User: The target is ribosomal-protein-L7p-serine acetyltransferase from Liquorilactobacillus.

Target sequence: MFTYAEFTLGNDQIKLTLPDKRQATDLFQAIEHDRQELERWMPWTKATNSIKDEENFINYAREQVIQNKLLELVIVINKTAAGMADLHNIDWENRRAEVGYWLSSDFQGRGIMTETVKRLIKTAFADWSLHKIIIQADNENLASQAVARRLGFSKEAVLKEQLYSGKEFHDLVVYTQLINDWSK

Starting minibinder: MSKESIIFLIKYTLYELVQKNPELEEYADELIKELSKDEDDESDFSGISLKKLIEIRKEVKEVYLKN

This is the structural model for those sequences.
């Protein structure tokens, strides 16, 4: 496993690693455990129906990282791969990227995702010289929005009926942060 | 991109290269050794410049994509 960063929160030992096929079983089990909730917010979940599907995504993500098109991190908590966080849709010319994330419900509410995304923000602004970072979330996904608000993102837009999920349309909220507003 | 980030991506790409091509392990090990020598060096003339690291990154990525 290739470790990007590590930290401790309370009794939890967290490693952020680059993706590895050996993590596919844990990640798929986390997806299956939370499938109903993940499908509500994360349409890609419907395409992940086996450990092999997760291995295929991991292989894809590795190739994208190597090509500078993605930074995909696996959230390993006490040796269990339990979620992911990323910088994606990286636009090097316009110096912006999007942040995506999910975490097993077993580990939510402990500050793990907030600390993880904080490190991605630092990478984006301090190491990669990006100008703007974007977090998009379903308007009803209050947990995802709370991460953005805790990290100082501003609600820049609401895109009406942008998402189709659960047989109904949902608004998409767009949270943004500029490098000049970033509190290191 | 910072030196640390470029070195990290070089190391990751070499790791993946060797997983697919074990015969390249000695090549990867020599390059990693050279990069690690410069990681914490704040002394006079021993560090690899940012421009050189960018060049190494491009070459390693090209080797990876060809194999």
């Amino acid at each position: 496993m290739f470790t990007y960063a590590e930290f401790t929160l309370g009794n939890d030992q967290i490693k952020l690693t680059l993706p590895d096929k050996r993590q596919a079983t844990d990640l798929f089990q986390a997806i299956e455990h939370d499938r109903q909730e993940l499908e509500r917010w994360m349409p890609w979940t419907k395409a992940t129906n086996s450990i092999k599907d997760e291995e295929n995504f991991i292989n894809y993500a590795r190739e994208q990282v190597i090509q500078n098109k993605l930074l995909e991190l696996v959230i390993v908590i006490n040796k269990t791969a339990a979620g992911m966080a990323d910088l994606h849709n990286i636009d090097w010319e316009n110096r912006r990227a999007e942040v995506g994330y999910w975490l097993s419900s077993d580990f939510q509410g402990r500050g793990i995702m907030t600390e993880t995304v904080k490190r991605l923000i630092k990478t984006a602004f301090a190491d990669w010289s990006l100008h703007k970072i974007i977090i998009q979330a379903d308007n009803e996904n209050l947990a995802s929005q709370a991460v953005a608000r805790r990290l100082g993102f501003s609600k820049e837009a609401v895109l009406k009926e942008q998402l189709y999920s659960g047989k109904e349309f949902h608004d998409l909220v767009v949270y943004t942060q500029l490098i000049n507003d970033w509190s290191k | 991109m910072s030196k640390e980030s470029i070195i990290f991506l070089i190391k990751y790409t070499l790791y993946e290269l060797v997983q697919k091509n074990p015969e390249l392990e000695e090549y990867a090990d020599e390059l990693i050794k050279e990069l690690s020598k410069d990681e914490d060096d704040e002394s006079d003339f021993s560090g690899i410049s940012l421009k050189k690291l960018i060049e190494i990154r491009k070459e390693v990525k090209e080797v990876y994509l060809k194999n």

Model: All structures and binding outcomes here come from computer predictions, not measurements.

User: What happens with the binder edits lysine 11 to leucine, threonine 13 to glutamate and lysine 61 to phenylalanine?

Model: Predicted binding is much weaker than for the starting design, which remains the reference. There, Lys11 in helix 1 rests against the target's Phe2, Thr13 grazes its Ile66, and Lys61 in helix 3 brushes its Ile66 and Gln67. The mutant has no reliable bound model, and no single edit can be blamed.

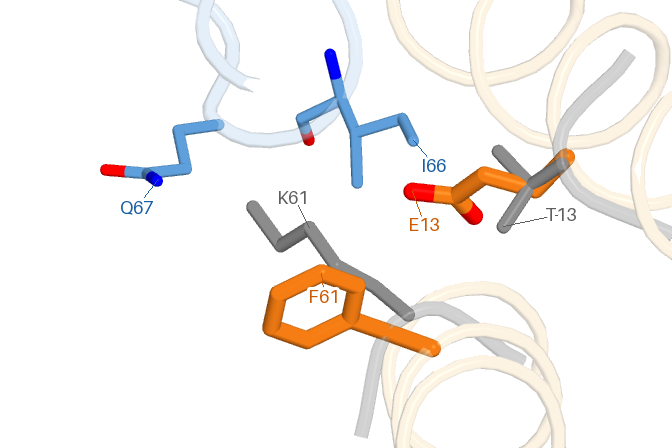
Lysine 61 to phenylalanine and threonine 13 to glutamate near the target's Ile66 and Gln67, with old side chains gray, new ones orange and target residues blue. Here and below, any dashes link polar atoms that lie close in one sampled model; the text counts only contacts that most of the models share.

User: And leucine 9 to alanine, in helix 1?

Model: Computed binding goes down, and the placement becomes uncertain. Leu9 only skims the target's Val65 and Asn68, so its contacts explain little. Its bulk may help support the binder's fold.

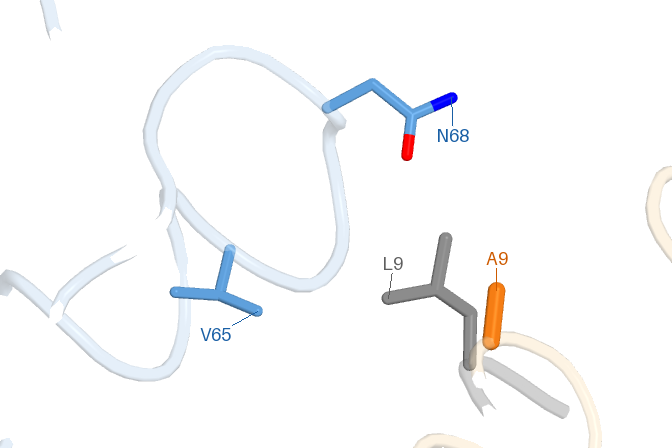
Leucine 9 to alanine, with the target's Val65 and Asn68.

User: What about leucine 9 to proline?

Model: This is predicted to be strongly deleterious, with no dependable pose. Proline lacks the backbone NH needed for helical hydrogen bonding, so it probably distorts helix 1 as well as removing leucine's bulk.

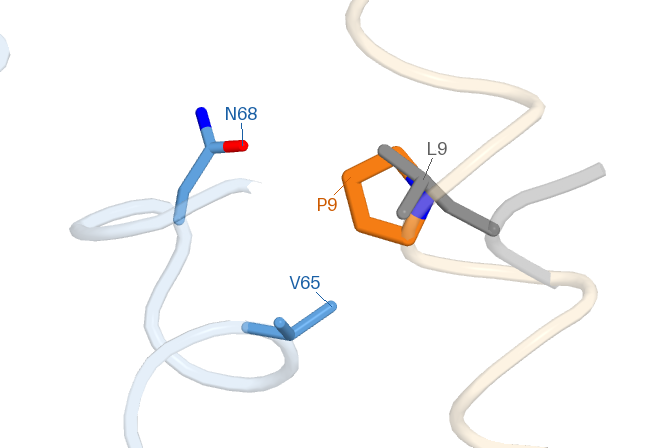
Leucine 9 to proline, beside the target's Val65 and Asn68.

User: How does a mutant with lysine 11 to arginine, tyrosine 12 to tryptophan and tyrosine 64 to glutamine fare?

Model: It underperforms badly in silico. In the reference, Tyr12 nestles among the target's Phe2, Leu18, Val65 and Ile66. Tyr64, in helix 3, lies against the target's Ile66 and Glu63 and hydrogen-bonds to the latter. Altering both rings could disturb that packing, but the new contacts are unknown and the Lys11 edit may also contribute.

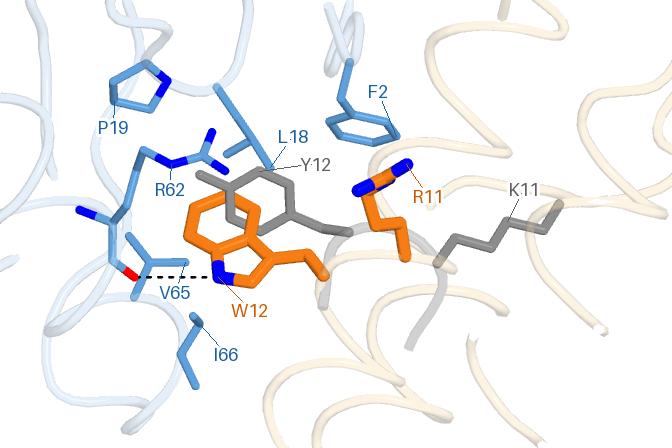
Tyrosine 12 to tryptophan and lysine 11 to arginine, with target residues including Phe2, Leu18 and Ile66.

User: Take serine 5 to leucine, phenylalanine 8 to tyrosine and leucine 9 to phenylalanine, all in helix 1.

Model: The mutant is predicted to bind far more weakly and cannot be docked with confidence. Ser5 originally sits at the edge of the target's Asp127 and Trp128, while Phe8 fits against its Phe2, Tyr4 and Leu18. All three edits add bulk, so crowding is a plausible cause.

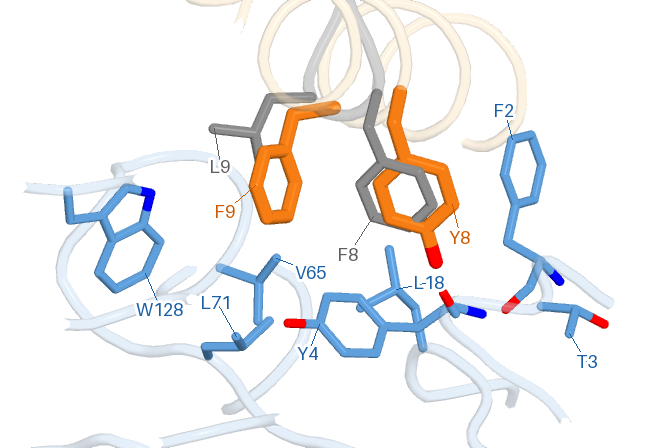
Phenylalanine 8 to tyrosine and leucine 9 to phenylalanine, with target residues including Phe2, Tyr4, Leu18 and Val65.

User: What does tyrosine 12 to methionine do alone?

Model: Computed binding drops sharply, leaving no trustworthy pose. Methionine is hydrophobic but flexible, and it probably cannot replace the flat ring between the target's Phe2, Leu18, Val65 and Ile66.

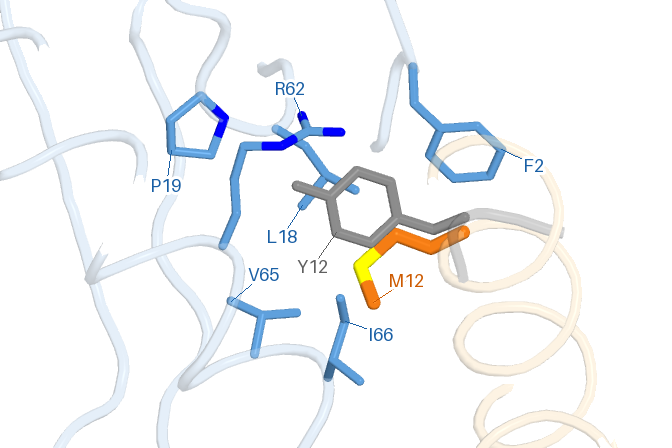
Tyrosine 12 to methionine amid the target's Phe2, Leu18, Pro19, Arg62, Val65 and Ile66.

User: And methionine 1 to isoleucine?

Model: Predicted binding is far weaker, and the binder's position is unresolved. Met1, in the binder's opening loop, lies against the target's Trp92 and Trp128. A long, sulfur-containing side chain adapts well to aromatic faces, which shorter, branched isoleucine may fail to reach.

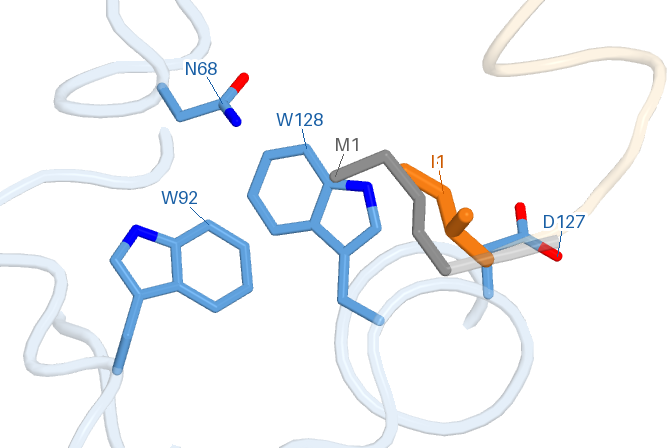
Methionine 1 to isoleucine near the target's Asn68, Trp92, Asp127 and Trp128.

User: Consider phenylalanine 8 to alanine, leucine 9 to valine and lysine 11 to phenylalanine.

Model: Together they are predicted to be highly deleterious, and no convincing complex emerges. Alanine removes the ring that meets the target's Phe2, Tyr4 and Leu18, and valine favors helices less than leucine does. Either could matter, as could the new ring at 11.

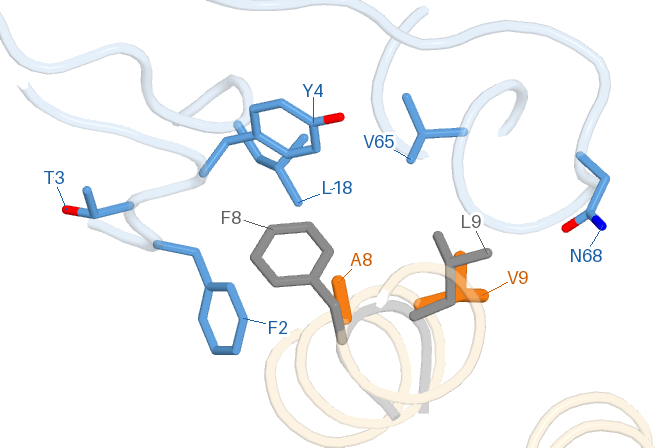
Phenylalanine 8 to alanine and leucine 9 to valine, overlaid on the reference pose, with target residues including Phe2, Tyr4 and Leu18.

User: What about tyrosine 12 to tryptophan by itself?

Model: It underperforms by a wide margin in silico, without a settled pose. This edit alone could therefore account for the earlier triple mutant's loss. Since methionine also fares poorly, the site around the target's Leu18 and Val65 seems to need tyrosine's shape or hydroxyl, beyond mere hydrophobicity.

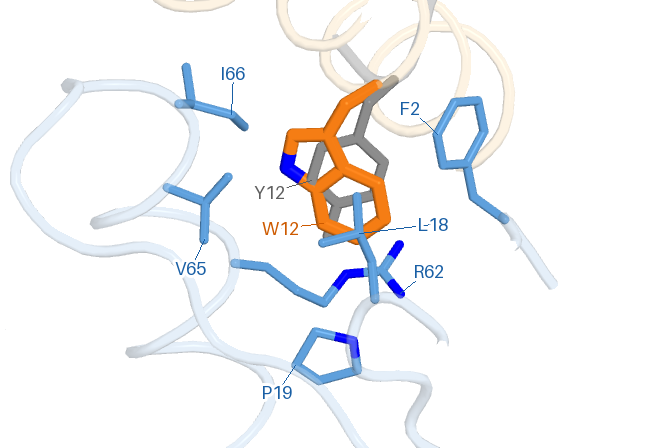
Tyrosine 12 to tryptophan among the target's Phe2, Leu18, Pro19, Arg62, Val65 and Ile66.

User: How about lysine 11 to asparagine, tyrosine 12 to arginine and glutamate 16 to valine?

Model: Computed binding falls steeply, and the new contacts cannot be assigned. Arginine puts a charge where Tyr12 meets a largely nonpolar patch. Valine cannot keep the salt bridge from Glu16, in helix 1, to the target's Arg62. The single edits at 12 make that position the likeliest cause.

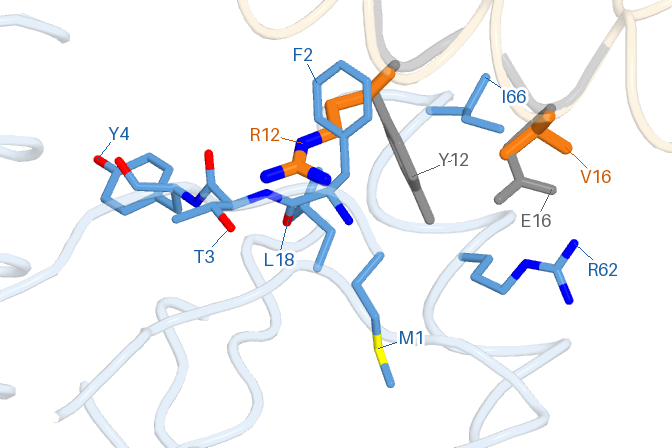
Tyrosine 12 to arginine and glutamate 16 to valine, overlaid on the reference pose, with target residues including Phe2, Leu18 and Arg62.

User: And tyrosine 15 to phenylalanine, in helix 1?

Model: The edit is predicted to be neutral, so the reference stays. Both rings lean on the target's Phe2, which suggests that the hydroxyl adds little in this setting.

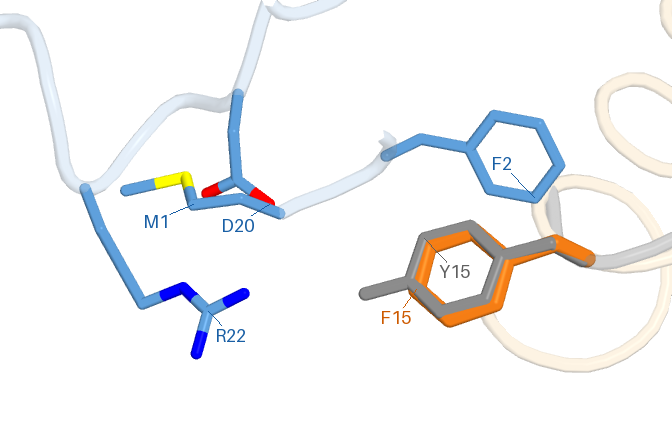
Tyrosine 15 to phenylalanine, with the target's Met1, Phe2, Asp20 and Arg22.

User: What does arginine 57 to phenylalanine do in helix 3?

Model: The mutant is predicted to bind more weakly, with an uncertain pose. Arg57 hydrogen-bonds to the target's Asn68 and to the backbone of its Ile66. A bulky nonpolar ring may be ill suited to this polar edge.

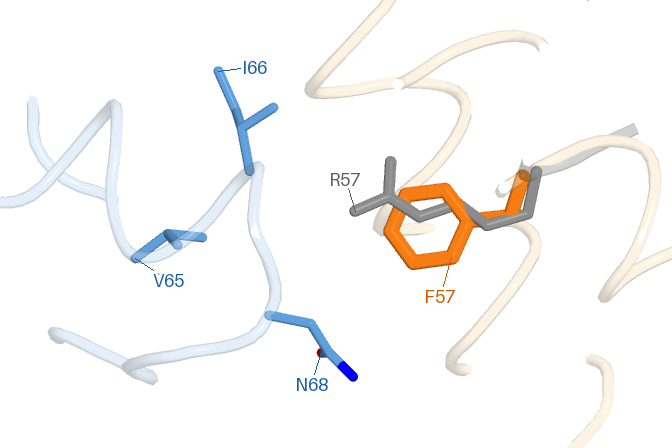
Arginine 57 to phenylalanine beside the target's Val65, Ile66 and Asn68.

User: And arginine 57 to glutamate?

Model: Computed binding goes up, and this mutant becomes the reference. Glu57 loses both of arginine's hydrogen bonds and only grazes the target's Ile66, so those bonds appear dispensable. Elsewhere, the binder's Tyr15 gains a hydrogen bond to the backbone of the target's Met1. The local contacts do not explain the improvement.

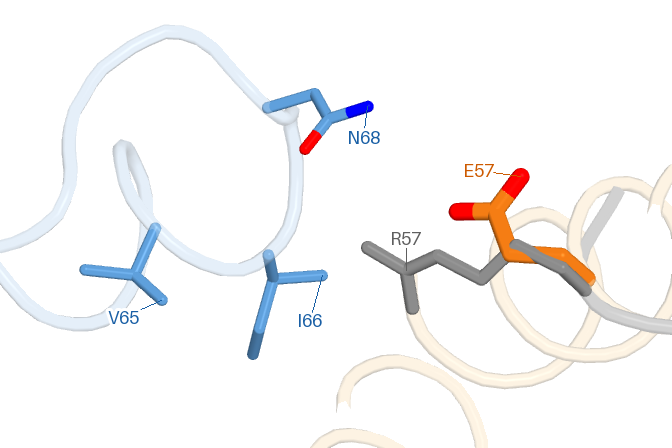
Arginine 57 to glutamate near the target's Val65, Ile66 and Asn68.

User: From there, what about glutamate 4 to alanine, glutamate 16 to arginine and glutamate 57 to lysine?

Model: Predicted binding is weaker, so the Glu57 reference stands. Position 4, in helix 1, makes no lasting target contact either way. Arg16 still touches the target's Ile66 and forms a salt bridge with its Glu63, but presses a positive charge against its Arg62, glutamate's former partner. Lys57 hydrogen-bonds to the target's Asn68, and Lys61 now meets its Gln67. Repulsion at 16 or the loss of Glu57 may outweigh these additions.

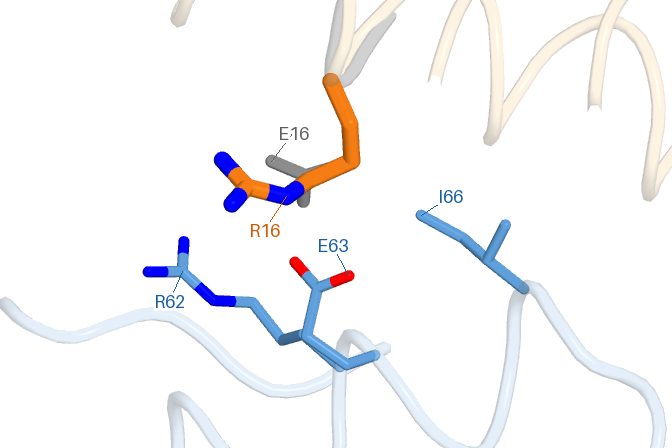
Glutamate 16 to arginine, with the target's Arg62, Glu63 and Ile66.

User: What happens with glutamate 16 to leucine, glutamine 19 to glutamate and lysine 61 to leucine?

Model: This mutant is predicted to bind much more tightly and becomes the reference, carrying Glu57 along. Leu16 gives up the salt bridge and lies against the target's Arg62 and Ile66. Glu19, farther along helix 1, takes over the bridge to Arg62 and touches the target's Lys21, where Gln19 has no steady contact. Leu61 keeps lysine's contact with the target's Ile66 and adds Gln67.

Elsewhere, the binder's Ser2 rearranges its bonding to the target's Asp127, Ser5 gains a hydrogen bond to that aspartate, and Phe8 reaches the target's Thr3. Tyr15 loses its bond to the target's Met1. The gain plausibly comes from covering Ile66 with nonpolar groups while keeping Arg62 paired, though no edit is isolated.

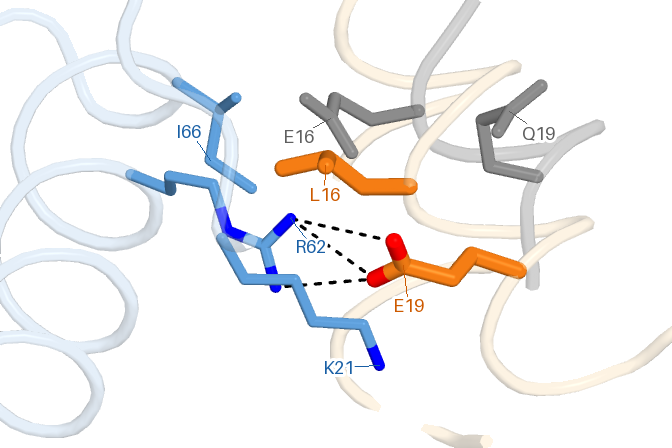
Glutamate 16 to leucine and glutamine 19 to glutamate, with the target's Lys21, Arg62 and Ile66.

User: How do lysine 11 to methionine, tyrosine 12 to lysine and threonine 13 to tryptophan compare?

Model: They are predicted to be severely deleterious, leaving no credible pose. In this reference, Lys11 only brushes the target's Phe2, and Thr13 sits against its Ile66. Tyr12 fills its hydrophobic site, touches the target's Arg62 and hydrogen-bonds to the backbone of its Pro19. Losing that ring is the likeliest cause, though tryptophan could also crowd the interface.

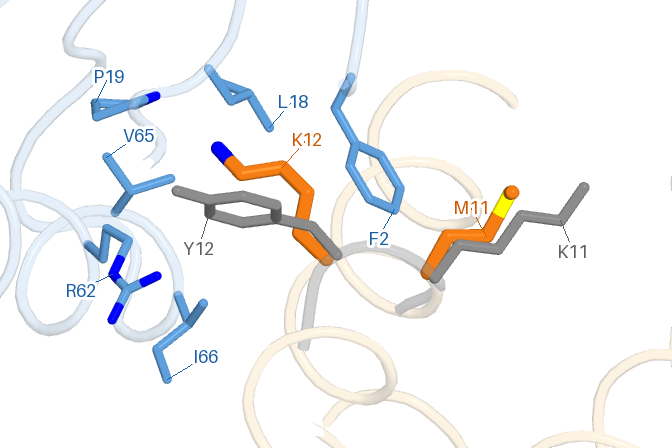
Tyrosine 12 to lysine and lysine 11 to methionine, overlaid on the reference pose, with target residues including Phe2, Pro19 and Ile66.

User: And glutamate 42 to aspartate?

Model: Computed binding is essentially unchanged, and the reference is kept. The edit preserves the charge at a binder loop position where neither residue steadily contacts the target.

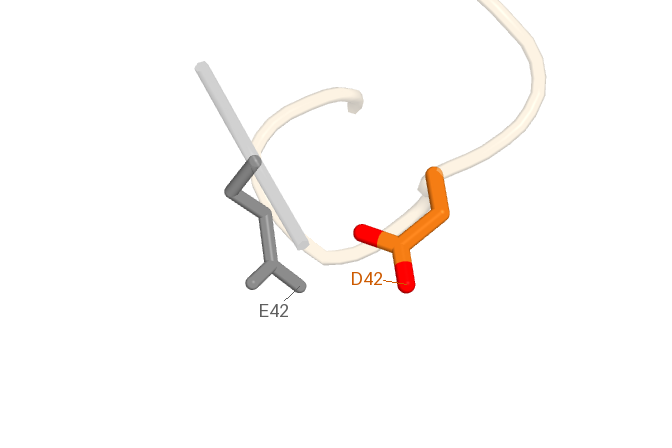
Glutamate 42 to aspartate, with the old binder overlaid on the new pose and no target residue close enough to draw.

User: What about serine 43 to threonine?

Model: It is predicted to be neutral and is not carried forward. Neither side chain engages the target from this loop, so the extra methyl group probably matters little.

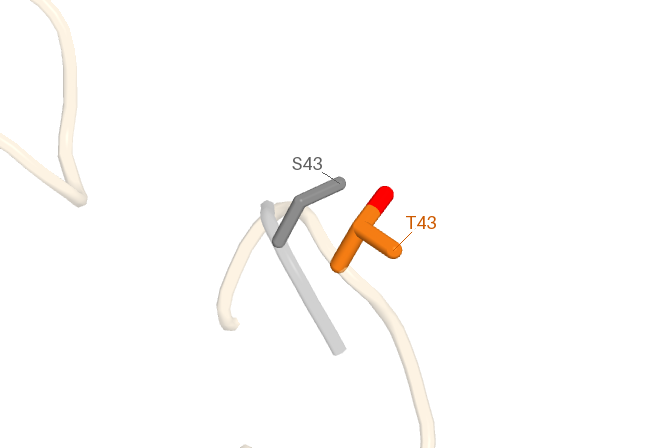
Serine 43 to threonine, with no target residue near enough to show.

User: Which design is best overall, and what does this target want from a binder?

Model: The best carries glutamate 16 to leucine, glutamine 19 to glutamate, arginine 57 to glutamate and lysine 61 to leucine. Its predicted binding is far stronger than the starting design's, and its interface is modelled with confidence.

Final sequence: MSKESIIFLIKYTLYLLVEKNPELEEYADELIKELSKDEDDESDFSGISLKKLIEIEKEVLEVYLKN

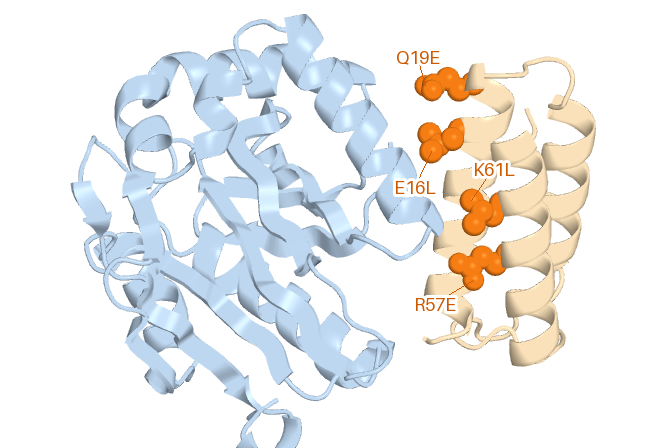
The whole final complex, with the target pale blue, the binder pale orange and side chains that differ from the start as orange spheres.

The predictions favor an aromatic face on helix 1, with Phe8, Tyr12 and Tyr15 around the target's Phe2. Tyr12 tolerates neither methionine nor tryptophan. Phenylalanine serves at 15 in the starting design, although Tyr15 hydrogen-bonds to the target's Asp20 in the final one. At the binder's tip, they favor Met1 against the target's Trp92 and Trp128, with Ser2 and Ser5 bonding to its Asp127.

Around the target's Ile66, the favored combination is nonpolar Leu16 and Leu61 alongside Thr13 and Tyr64, with acidic Glu19 pairing with the target's Arg62. Glutamate is preferred at 57, where it hydrogen-bonds to the target's Asn68 in the final model. Conservative edits at loop positions 42 and 43 make little difference.

The predictions argue against replacing Tyr12, isoleucine at 1, alanine or proline at 9, phenylalanine at 57 and, less certainly, a positive charge beside the target's Arg62.